The surface this binder covers is a stretch of beta strand lined with hydrophobic side chains, next to a helix that adds leucines and a tyrosine. Arginines and lysines stand around its edges. It belongs to a putative endonuclease from Methylacidiphilum, and the design facing it is a 73-residue minibinder. All the structures and binding effects described here are computed, and none are measured.

Target sequence: MGRIFLLPLLGLLPLKQDPLNAQLWVEKRAAKLAASFLRKIGFVILLRNITIEGYKLDLVCREKQSLVFVVVKSGYAATCEEWQMRIDQKEKSRLIAAAYGYLRLLKKASVPFRFDTVEILFLEKSFPKIMHTRNVFGREIYAKEL

Starting binder: VNFLDDDVYDMNEVQSKLKKKGLSDEELKIFVQAVSFLNFSPDGDKKYKKKPKDVTKKLSDKSIAAIRKVLFD

Computed backbone of the complex, before any changes:
């Protein structure tokens, strides 16, 4: 129970008041919330918002000895039960290609890595909900790089 | 700069600014590598104080000045 939602935006309700620009604000805010959350649980944030091989990586992190690519998904929903997030096979393949591109940039051939998600769900009448899921693609994908 | 914003640069924005100041694609890769090496080691104990200097030796003095200006201006 150590998970703390951010304080409400105090009636600012940018999700409610400005729907045309709310998505951009939500995405920027979600990335910052995800980074802050991950630091609190011991992640080191290496890079944010970098495009490699045509695909954007939201957060590139380290947890202990492992490189962790964190996909940040955000949205607005009336309830948590209405929210569903999915990474299809095409996006998965592009994320894996981007991860290999990053490893090539570092010139490191045998670094354990994984993919996590952080979902930031903005709710109309409560604090945002933050949901972290570890190792969403499994480890066998990582072994094939070498 | 507030508490939630100031720890991590947006790398696409920084790289765009550096490209406008004349850094090549290769120099941008070196920059990303240098930023990454400050905090990452497969061994956990191999964060050398000289790793950014080792990588940035390939950058011209002009490019280093541009990097400092973009990051600290």
């Amino acid at each position: 129970m150590g998970r703390i939602f951010l304080l409400p935006l105090l009636g600012l309700l940018p999700l409610k008041q400005d729907p045309l620009n709310a998505q951009l604000w939500v995405e920027k805010r979600a990335a910052k919330l995800a980074a802050s959350f991950l630091r609190k649980i011991g992640f080191v944030i290496l890079l944010r918002n970098i495009t490699i091989e045509g695909y954007k990586l939201d957060l590139v992190c380290r947890e202990k000895q492992s490189l962790v690519f964190v996909v940040v998904k955000s949205g607005y929903a009336a309830t948590c039960e209405e929210w569903q997030m999915r990474i299809d096979q095409k996006e998965k393949s592009r994320l894996i290609a981007a991860a290999y591109g990053y490893l090539r940039l570092l010139k490191k051939a045998s670094v354990p890595f994984r993919f996590d998600t952080v979902e930031i769900l903005f709710l109309e009448k409560s604090f945002p909900k933050i949901m972290h899921t570890r190792n969403v693609f499994g480890r066998e994908i990582y072994a094939k790089e070498l | 700069v507030n508490f939630l914003d100031d720890d991590v640069y947006d790398m696409n924005e920084v790289q765009s600014k550096l490209k406008k100041k004349g850094l090549s694609d290769e120099e941008l890769k070196i920059f990303v590598q240098a930023v990454s090496f400050l905090n990452f080691s497969p061994d956990g104990d191999k964060k050398y104080k000289k790793k950014p200097k080792d990588v940035t030796k390939k950058l011209s003095d002009k490019s280093i000045a541009a990097i400092r200006k973009v990051l600290f201006d």

At the start, binder Met11 and Asn12, in helix 1, pair their backbones with target Arg48 and Asn49. Binder helix 2 sets Val32, Val35, Phe37 and Phe40 against the target's leucines, while aspartates in the opening loop form salt bridges. Each candidate is made from the parent sequence, the best design so far, and compared with it. All changes are in the binder.

Q: Binder Ser36, in helix 2, hydrogen-bonds to target Tyr102. What does p.Ser36Asn do?

A: Predicted binding is reduced, and the parent sequence stays. The candidate cannot be placed reliably on the target, so its contacts are unknown. Asparagine can also form hydrogen bonds, but it may be too large for the space serine occupies.

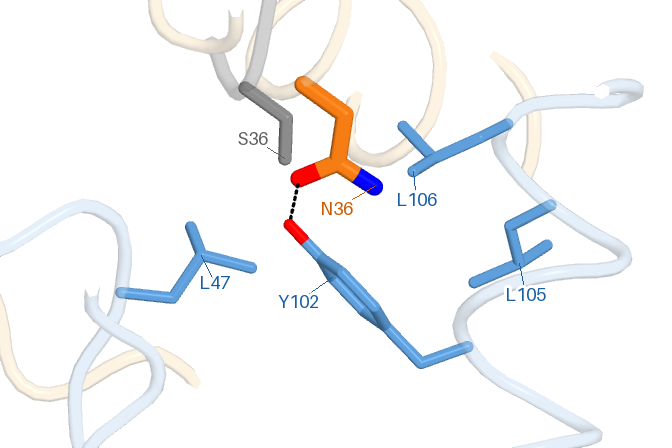
The p.Ser36Asn site, with the old side chain gray, the new one orange, and target Leu47, Tyr102, Leu105 and Leu106 blue. In every panel, a dashed line is a polar contact in that particular model; a bond that most other predictions lack is treated as absent in the text.

Q: Binder Pro42, in helix 2, only grazes target Gln65 and Val111. How does p.Pro42Ile fare?

A: It ranks about level and is not kept. Isoleucine brushes target Val44 and Arg62. Elsewhere, binder Val8 gains a backbone hydrogen bond to target Arg48 and binder Asn39 meets target Leu46, while binder Asp7 loses its salt bridge to target Arg39. Position 42 seems too peripheral to matter much.

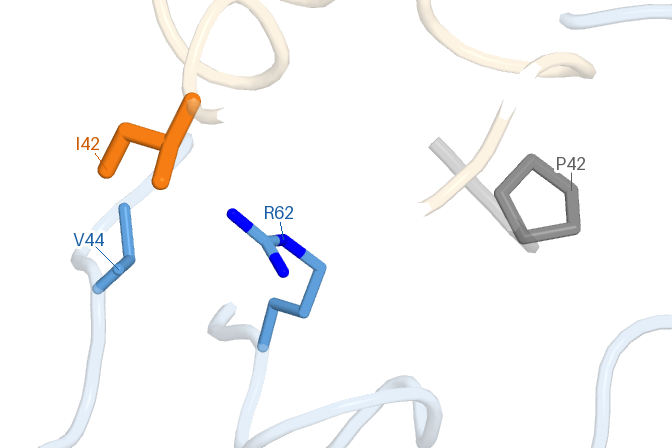
The p.Pro42Ile change near target Val44 and Arg62, with the old binder laid onto the new pose.

Q: Binder Asp7, in the opening loop, forms a salt bridge with target Arg39, and binder Pro42 skims target Gln65 and Val111. What about p.Asp7Glu with p.Pro42Leu?

A: Predicted binding is essentially unchanged, so neither is carried forward. Glu7 hardly reaches target Arg39, and Leu42 finds no lasting contact. The salt bridge looks dispensable, as charge pairs exposed to water often are.

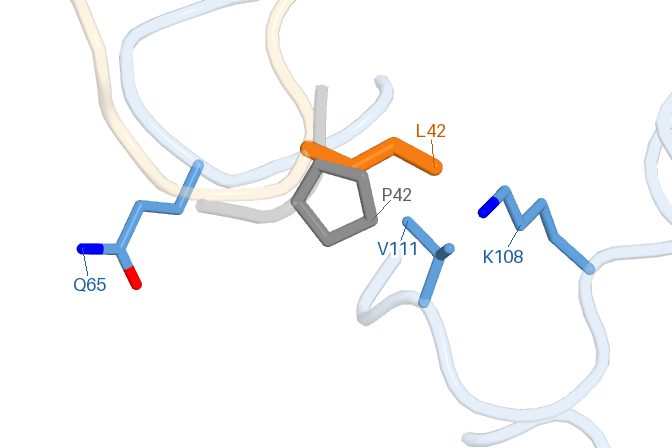
The p.Pro42Leu change with target Gln65, Lys108 and Val111.

Q: In helix 2, binder Ser36 bonds to target Tyr102, and binder Phe40 rests against target Leu46, Arg62, Leu67 and Val111. What follows from p.Ser36Pro with p.Phe40Ile?

A: This is a poorer predicted binder, with no dependable placement, and it is dropped. Proline removes the hydroxyl and may distort the helix, while isoleucine branches close to the backbone and may fit badly. Either could be responsible.

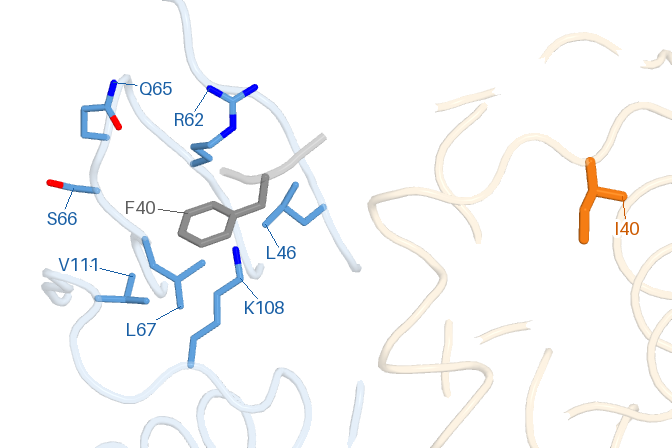
The p.Phe40Ile change, laid onto the earlier pose, with target Leu46, Arg62, Gln65, Ser66, Leu67, Lys108 and Val111.

Q: Binder Met11 lies on target Leu47, Arg48 and Ile50, binder Val35 on target Leu47, and binder Phe40 on the patch around target Leu46. How do p.Met11Gln, p.Val35Phe and p.Phe40Trp do together?

A: Computed binding goes down, and the parent sequence stands. No trustworthy arrangement emerges. Polar glutamine may suit methionine's hydrophobic site poorly, or the larger rings may crowd helix 2.

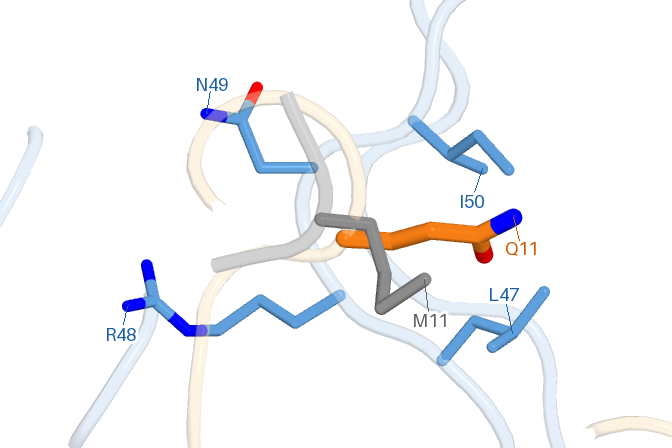
The p.Met11Gln change, laid onto the earlier pose, with target Leu47, Arg48, Asn49 and Ile50.

Q: Binder Phe40 contacts target Leu46, Arg62, Leu67 and Val111. What does p.Phe40Met do alone?

A: It ranks higher and becomes the parent sequence. Met40 packs only against target Leu46, but the binder shifts. The backbone of binder Val8 now bonds to target Arg48, and binder Asn39 both touches target Leu46 and bonds to its backbone. Flexible methionine probably lets the binder settle better along the strand, even though it touches less itself.

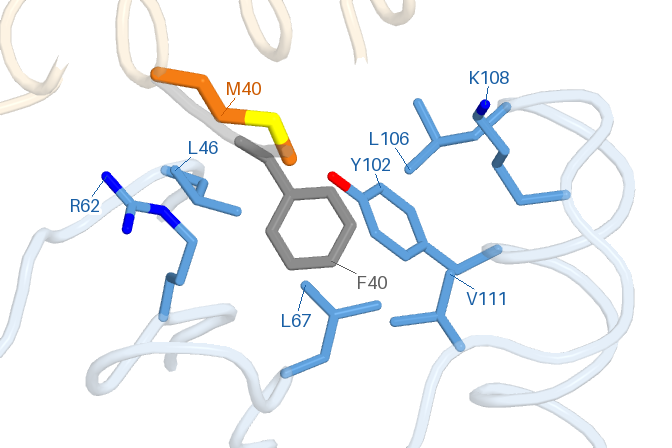
The p.Phe40Met change with target Leu46, Arg62, Leu67, Tyr102, Leu106, Lys108 and Val111.

Q: Binder Tyr9, in the loop, grazes target Arg48, and binder Gln33, in helix 2, now only skims target Leu105, Leu106 and Lys107. What comes of p.Tyr9Pro with p.Gln33Arg?

A: The pair gives a predicted gain, and both are kept. Arg33 hydrogen-bonds to the backbone of target Leu105 and lies against Leu106 and Lys107, despite the lysine's like charge. Pro9 still just grazes target Arg48. Binder Met40 gains a backbone bond to target Arg62, while binder Phe37 leaves target Leu106. Arginine's reach may help, as may a loop stiffened by proline.

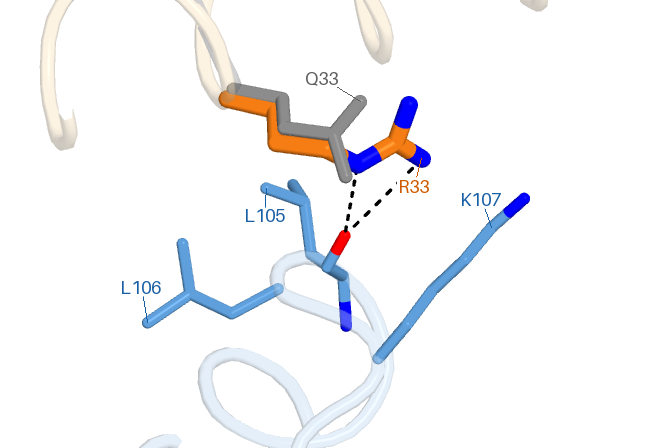
The p.Gln33Arg change with target Leu105, Leu106 and Lys107.

Q: Binder Val35, in helix 2, sits against target Leu47. What is the effect of p.Val35Tyr?

A: Computed binding holds about steady, and valine stays. Tyrosine meets the same leucine, and binder Phe37 regains target Leu106, without a clear benefit.

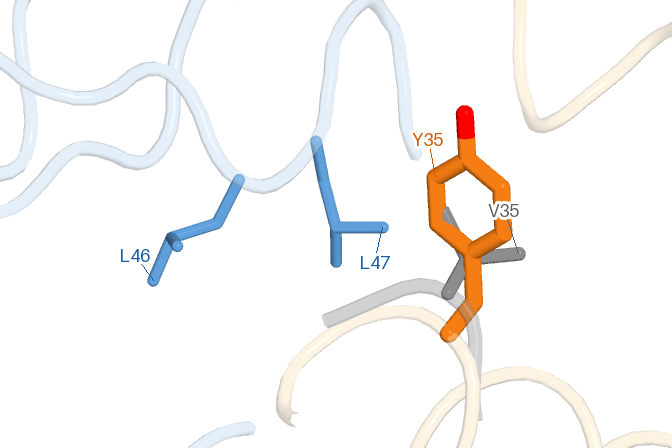
The p.Val35Tyr change beside target Leu46 and Leu47.

Q: Binder Pro9 brushes target Arg48. In helix 2, binder Phe37 leans on target Lys108, and binder Asn39 touches and bonds to target Leu46. What happens with p.Pro9Asp, p.Phe37Asp and p.Asn39Leu?

A: The predicted loss is large, and the candidate, which has no reliable placement, is discarded. Aspartate at 37 puts a charge near the target's leucines, leucine's side chain cannot make asparagine's hydrogen bond, and the loop loses its proline. Any of these might contribute. A positively charged rim evidently does not guarantee that added acids help.

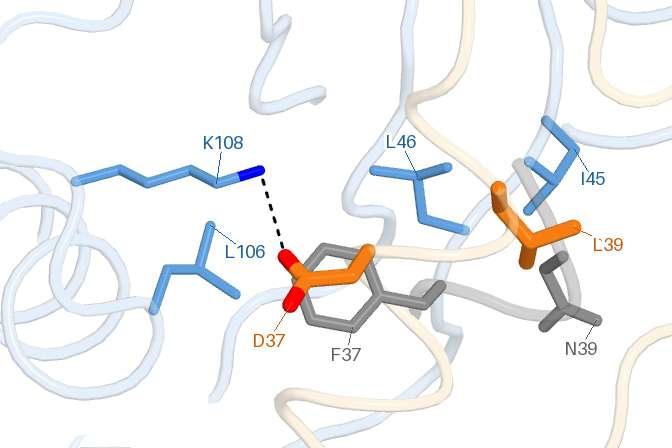
The p.Asn39Leu and p.Phe37Asp changes with target Ile45, Leu46, Leu106 and Lys108.

Q: Binder Asn39 bonds to the backbone of target Leu46, while binder Asp7 in the loop and Ser63 in helix 4 have no stable contact. How do p.Asp7Glu, p.Asn39Arg and p.Ser63Ala fare?

A: Predicted binding is improved, and all three enter the parent sequence. Binder Arg39 stays against target Leu46 but bonds to the backbone of target Ile45. Glu7 and Ala63 make no steady contact, which makes arginine the likeliest contributor, though it is not tested alone.

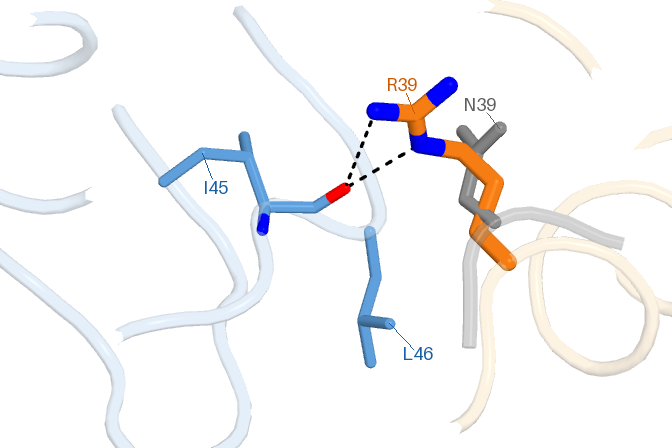
The p.Asn39Arg change with target Ile45 and Leu46.

Q: Binder Val35 still rests on target Leu47. What does p.Val35Tyr do in this parent sequence?

A: This time computed binding goes up, and tyrosine is kept. It again lies on target Leu47, while binder Arg33 loses its packing against target Lys107. The contacts do not explain the gain. The same change was neutral earlier, so its value seems to depend on context, perhaps on binder Arg39 one helical turn away.

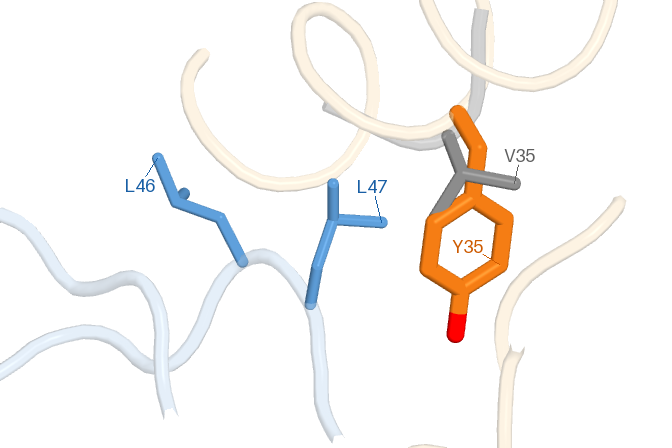
The p.Val35Tyr change in this parent sequence, with target Leu46 and Leu47.

Q: Binder Val32 nestles among target Leu47, Ile50 and Leu105, and binder Met40 touches target Leu46. Binder Gln15, in helix 1, grazes target Ile50, and binder Asp45, in a loop, skims target Arg62 and Gln65. What about p.Gln15Ser, p.Val32Pro, p.Met40His and p.Asp45Arg?

A: The candidate ranks far lower and is dropped. Its position on the target is uncertain. Proline within helix 2 is a natural suspect, but histidine is also more polar than methionine, and arginine at 45 could repel target Arg62.

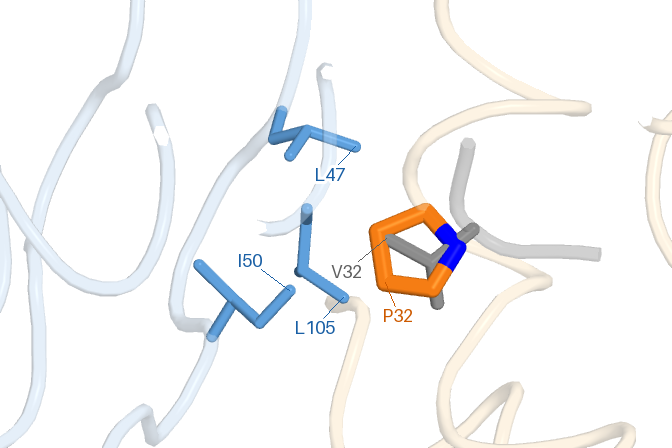
The p.Val32Pro change with target Leu47, Ile50 and Leu105.

Q: Binder Val8, in the loop, touches target Ile45 and Leu47 and bonds through its backbone to Arg48. Binder Asn12 hydrogen-bonds to target Asn49 and Thr51 and rests on Ile50. What do p.Val8Glu and p.Asn12Tyr do?

A: They bring a predicted loss and are not kept. The binder shifts, bringing its Met40 against target Leu106. Glu8 retains target Ile45 and Arg48 and adds a salt bridge to target Arg39, but Tyr12 keeps only the backbone pairing with target Asn49. The new charge pair probably cannot make up for asparagine's closely fitted hydrogen bonds.

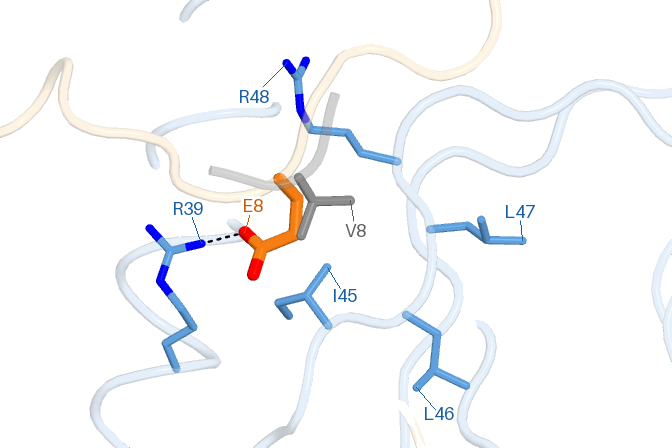
The p.Val8Glu change with target Arg39, Ile45, Leu46, Leu47 and Arg48.

Q: In the loop, binder Asp6 brushes target Arg39 and binder Val8 lies on target Ile45 and Leu47. Binder Pro42 and Pro52, in helices 2 and 3, have no lasting contact. How do p.Asp6Gly, p.Val8Pro, p.Pro42Gln and p.Pro52Ala turn out?

A: This is a better predicted binder, and it becomes the parent sequence. Pro8 keeps target Ile45 and the backbone bond to target Arg48, Gln42 grazes target Val44, and Gly6 and Ala52 have no steady partner. Binder Arg33 and Met40 gain packing against target Lys107 and Arg62 respectively, while binder Arg39 loses its bond to target Ile45. Adding proline to the loop and removing it from helices may stabilize the bound shape, but no single change can be credited.

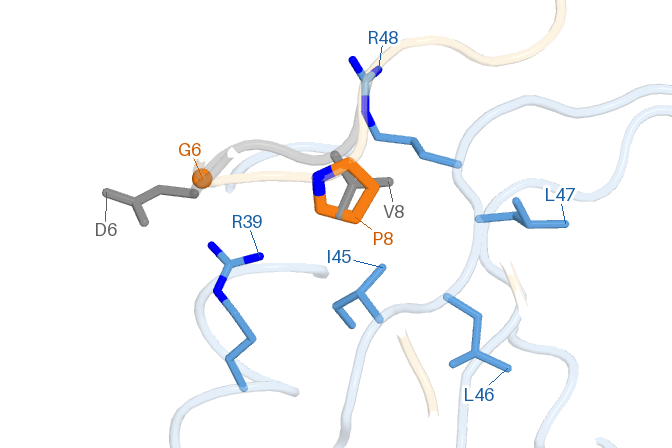
The p.Val8Pro and p.Asp6Gly changes with target Arg39, Ile45, Leu46, Leu47 and Arg48.

Q: Binder Tyr48, in helix 3, lies against target Arg62. What does p.Tyr48Ser do?

A: There is no clear predicted gain or loss, and tyrosine remains. Serine scarcely reaches target Arg62, which suggests that the ring's contact contributes little.

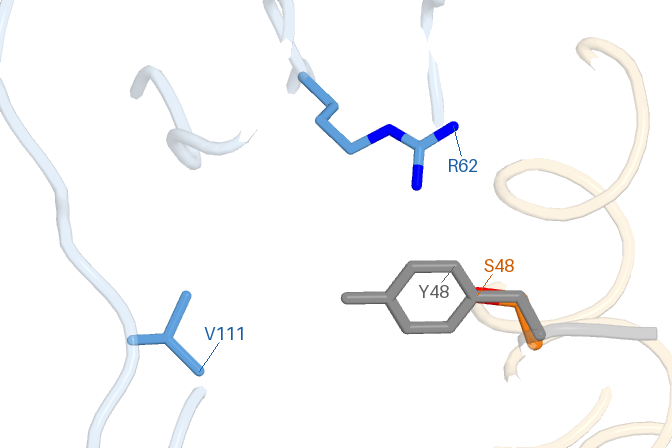
The p.Tyr48Ser change with target Arg62 and Val111.

Q: Binder Pro9 grazes target Arg48, binder Arg33 engages target Leu105, Leu106 and Lys107, and binder Arg39 rests on target Leu46. What happens when p.Pro9Tyr, p.Arg33Gln and p.Arg39Asn restore the starting residues?

A: The candidate ranks lower, so the parent sequence stays. Gln33 holds only target Leu106, Tyr9 brushes target Arg48, and Asn39 touches target Leu46 and bonds to its backbone. Binder Lys29 and Ser36 gain packing against target Leu105 and Tyr102 respectively. The lost bond from position 33 may matter, although the three reversals cannot be separated.

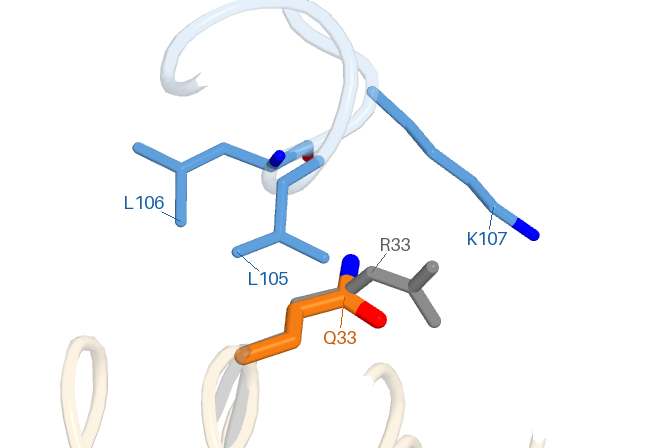
The p.Arg33Gln change with target Leu105, Leu106 and Lys107.

The best design overall carries p.Asp6Gly, p.Asp7Glu, p.Val8Pro, p.Tyr9Pro, p.Gln33Arg, p.Val35Tyr, p.Asn39Arg, p.Phe40Met, p.Pro42Gln, p.Pro52Ala and p.Ser63Ala. It is a far better predicted binder than the starting design, and its interface is modelled with confidence.

Final binder: VNFLDGEPPDMNEVQSKLKKKGLSDEELKIFVRAYSFLRMSQDGDKKYKKKAKDVTKKLSDKAIAAIRKVLFD

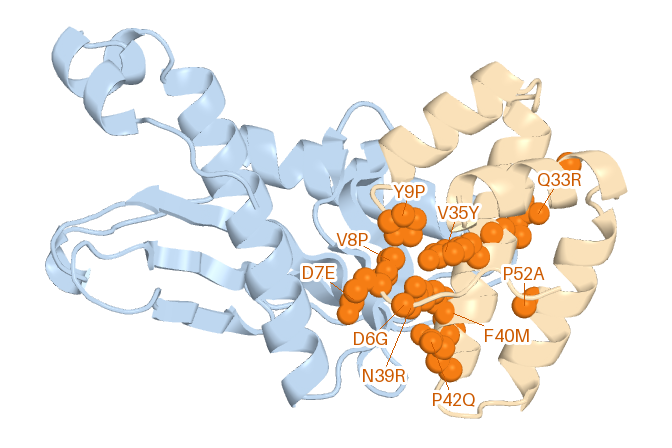
The whole final complex, with the target pale blue, the binder pale orange, and side chains that differ from the start as orange spheres.

Along the target's strand, the predictions favor backbone hydrogen bonds supported by hydrophobic packing. Binder Pro8 covers target Ile45, binder Met11 covers target Leu47 and Ile50, and the small amide of binder Asn12 bonds around target Asn49 and Thr51. Prolines at binder positions 8 and 9 appear to suit this loop.

On binder helix 2, they favor hydrophobic Val32, Tyr35 and Phe37 against the target's leucines, a small Ser36 facing target Tyr102, and flexible methionine over phenylalanine at 40. Arginines at binder positions 33 and 39 belong to the favored combinations, reaching the target's helix and Leu46. Contacts at the rim, from binder positions 7, 42 and 48, seem to count for less.

The predictions argue against asparagine at binder position 36. Less certainly, since these changes come in groups, they also argue against proline at 32 or 36, polar or charged replacements at 11, 37 and 40, and giving up the hydrogen bonds of Asn12 for a bulky ring.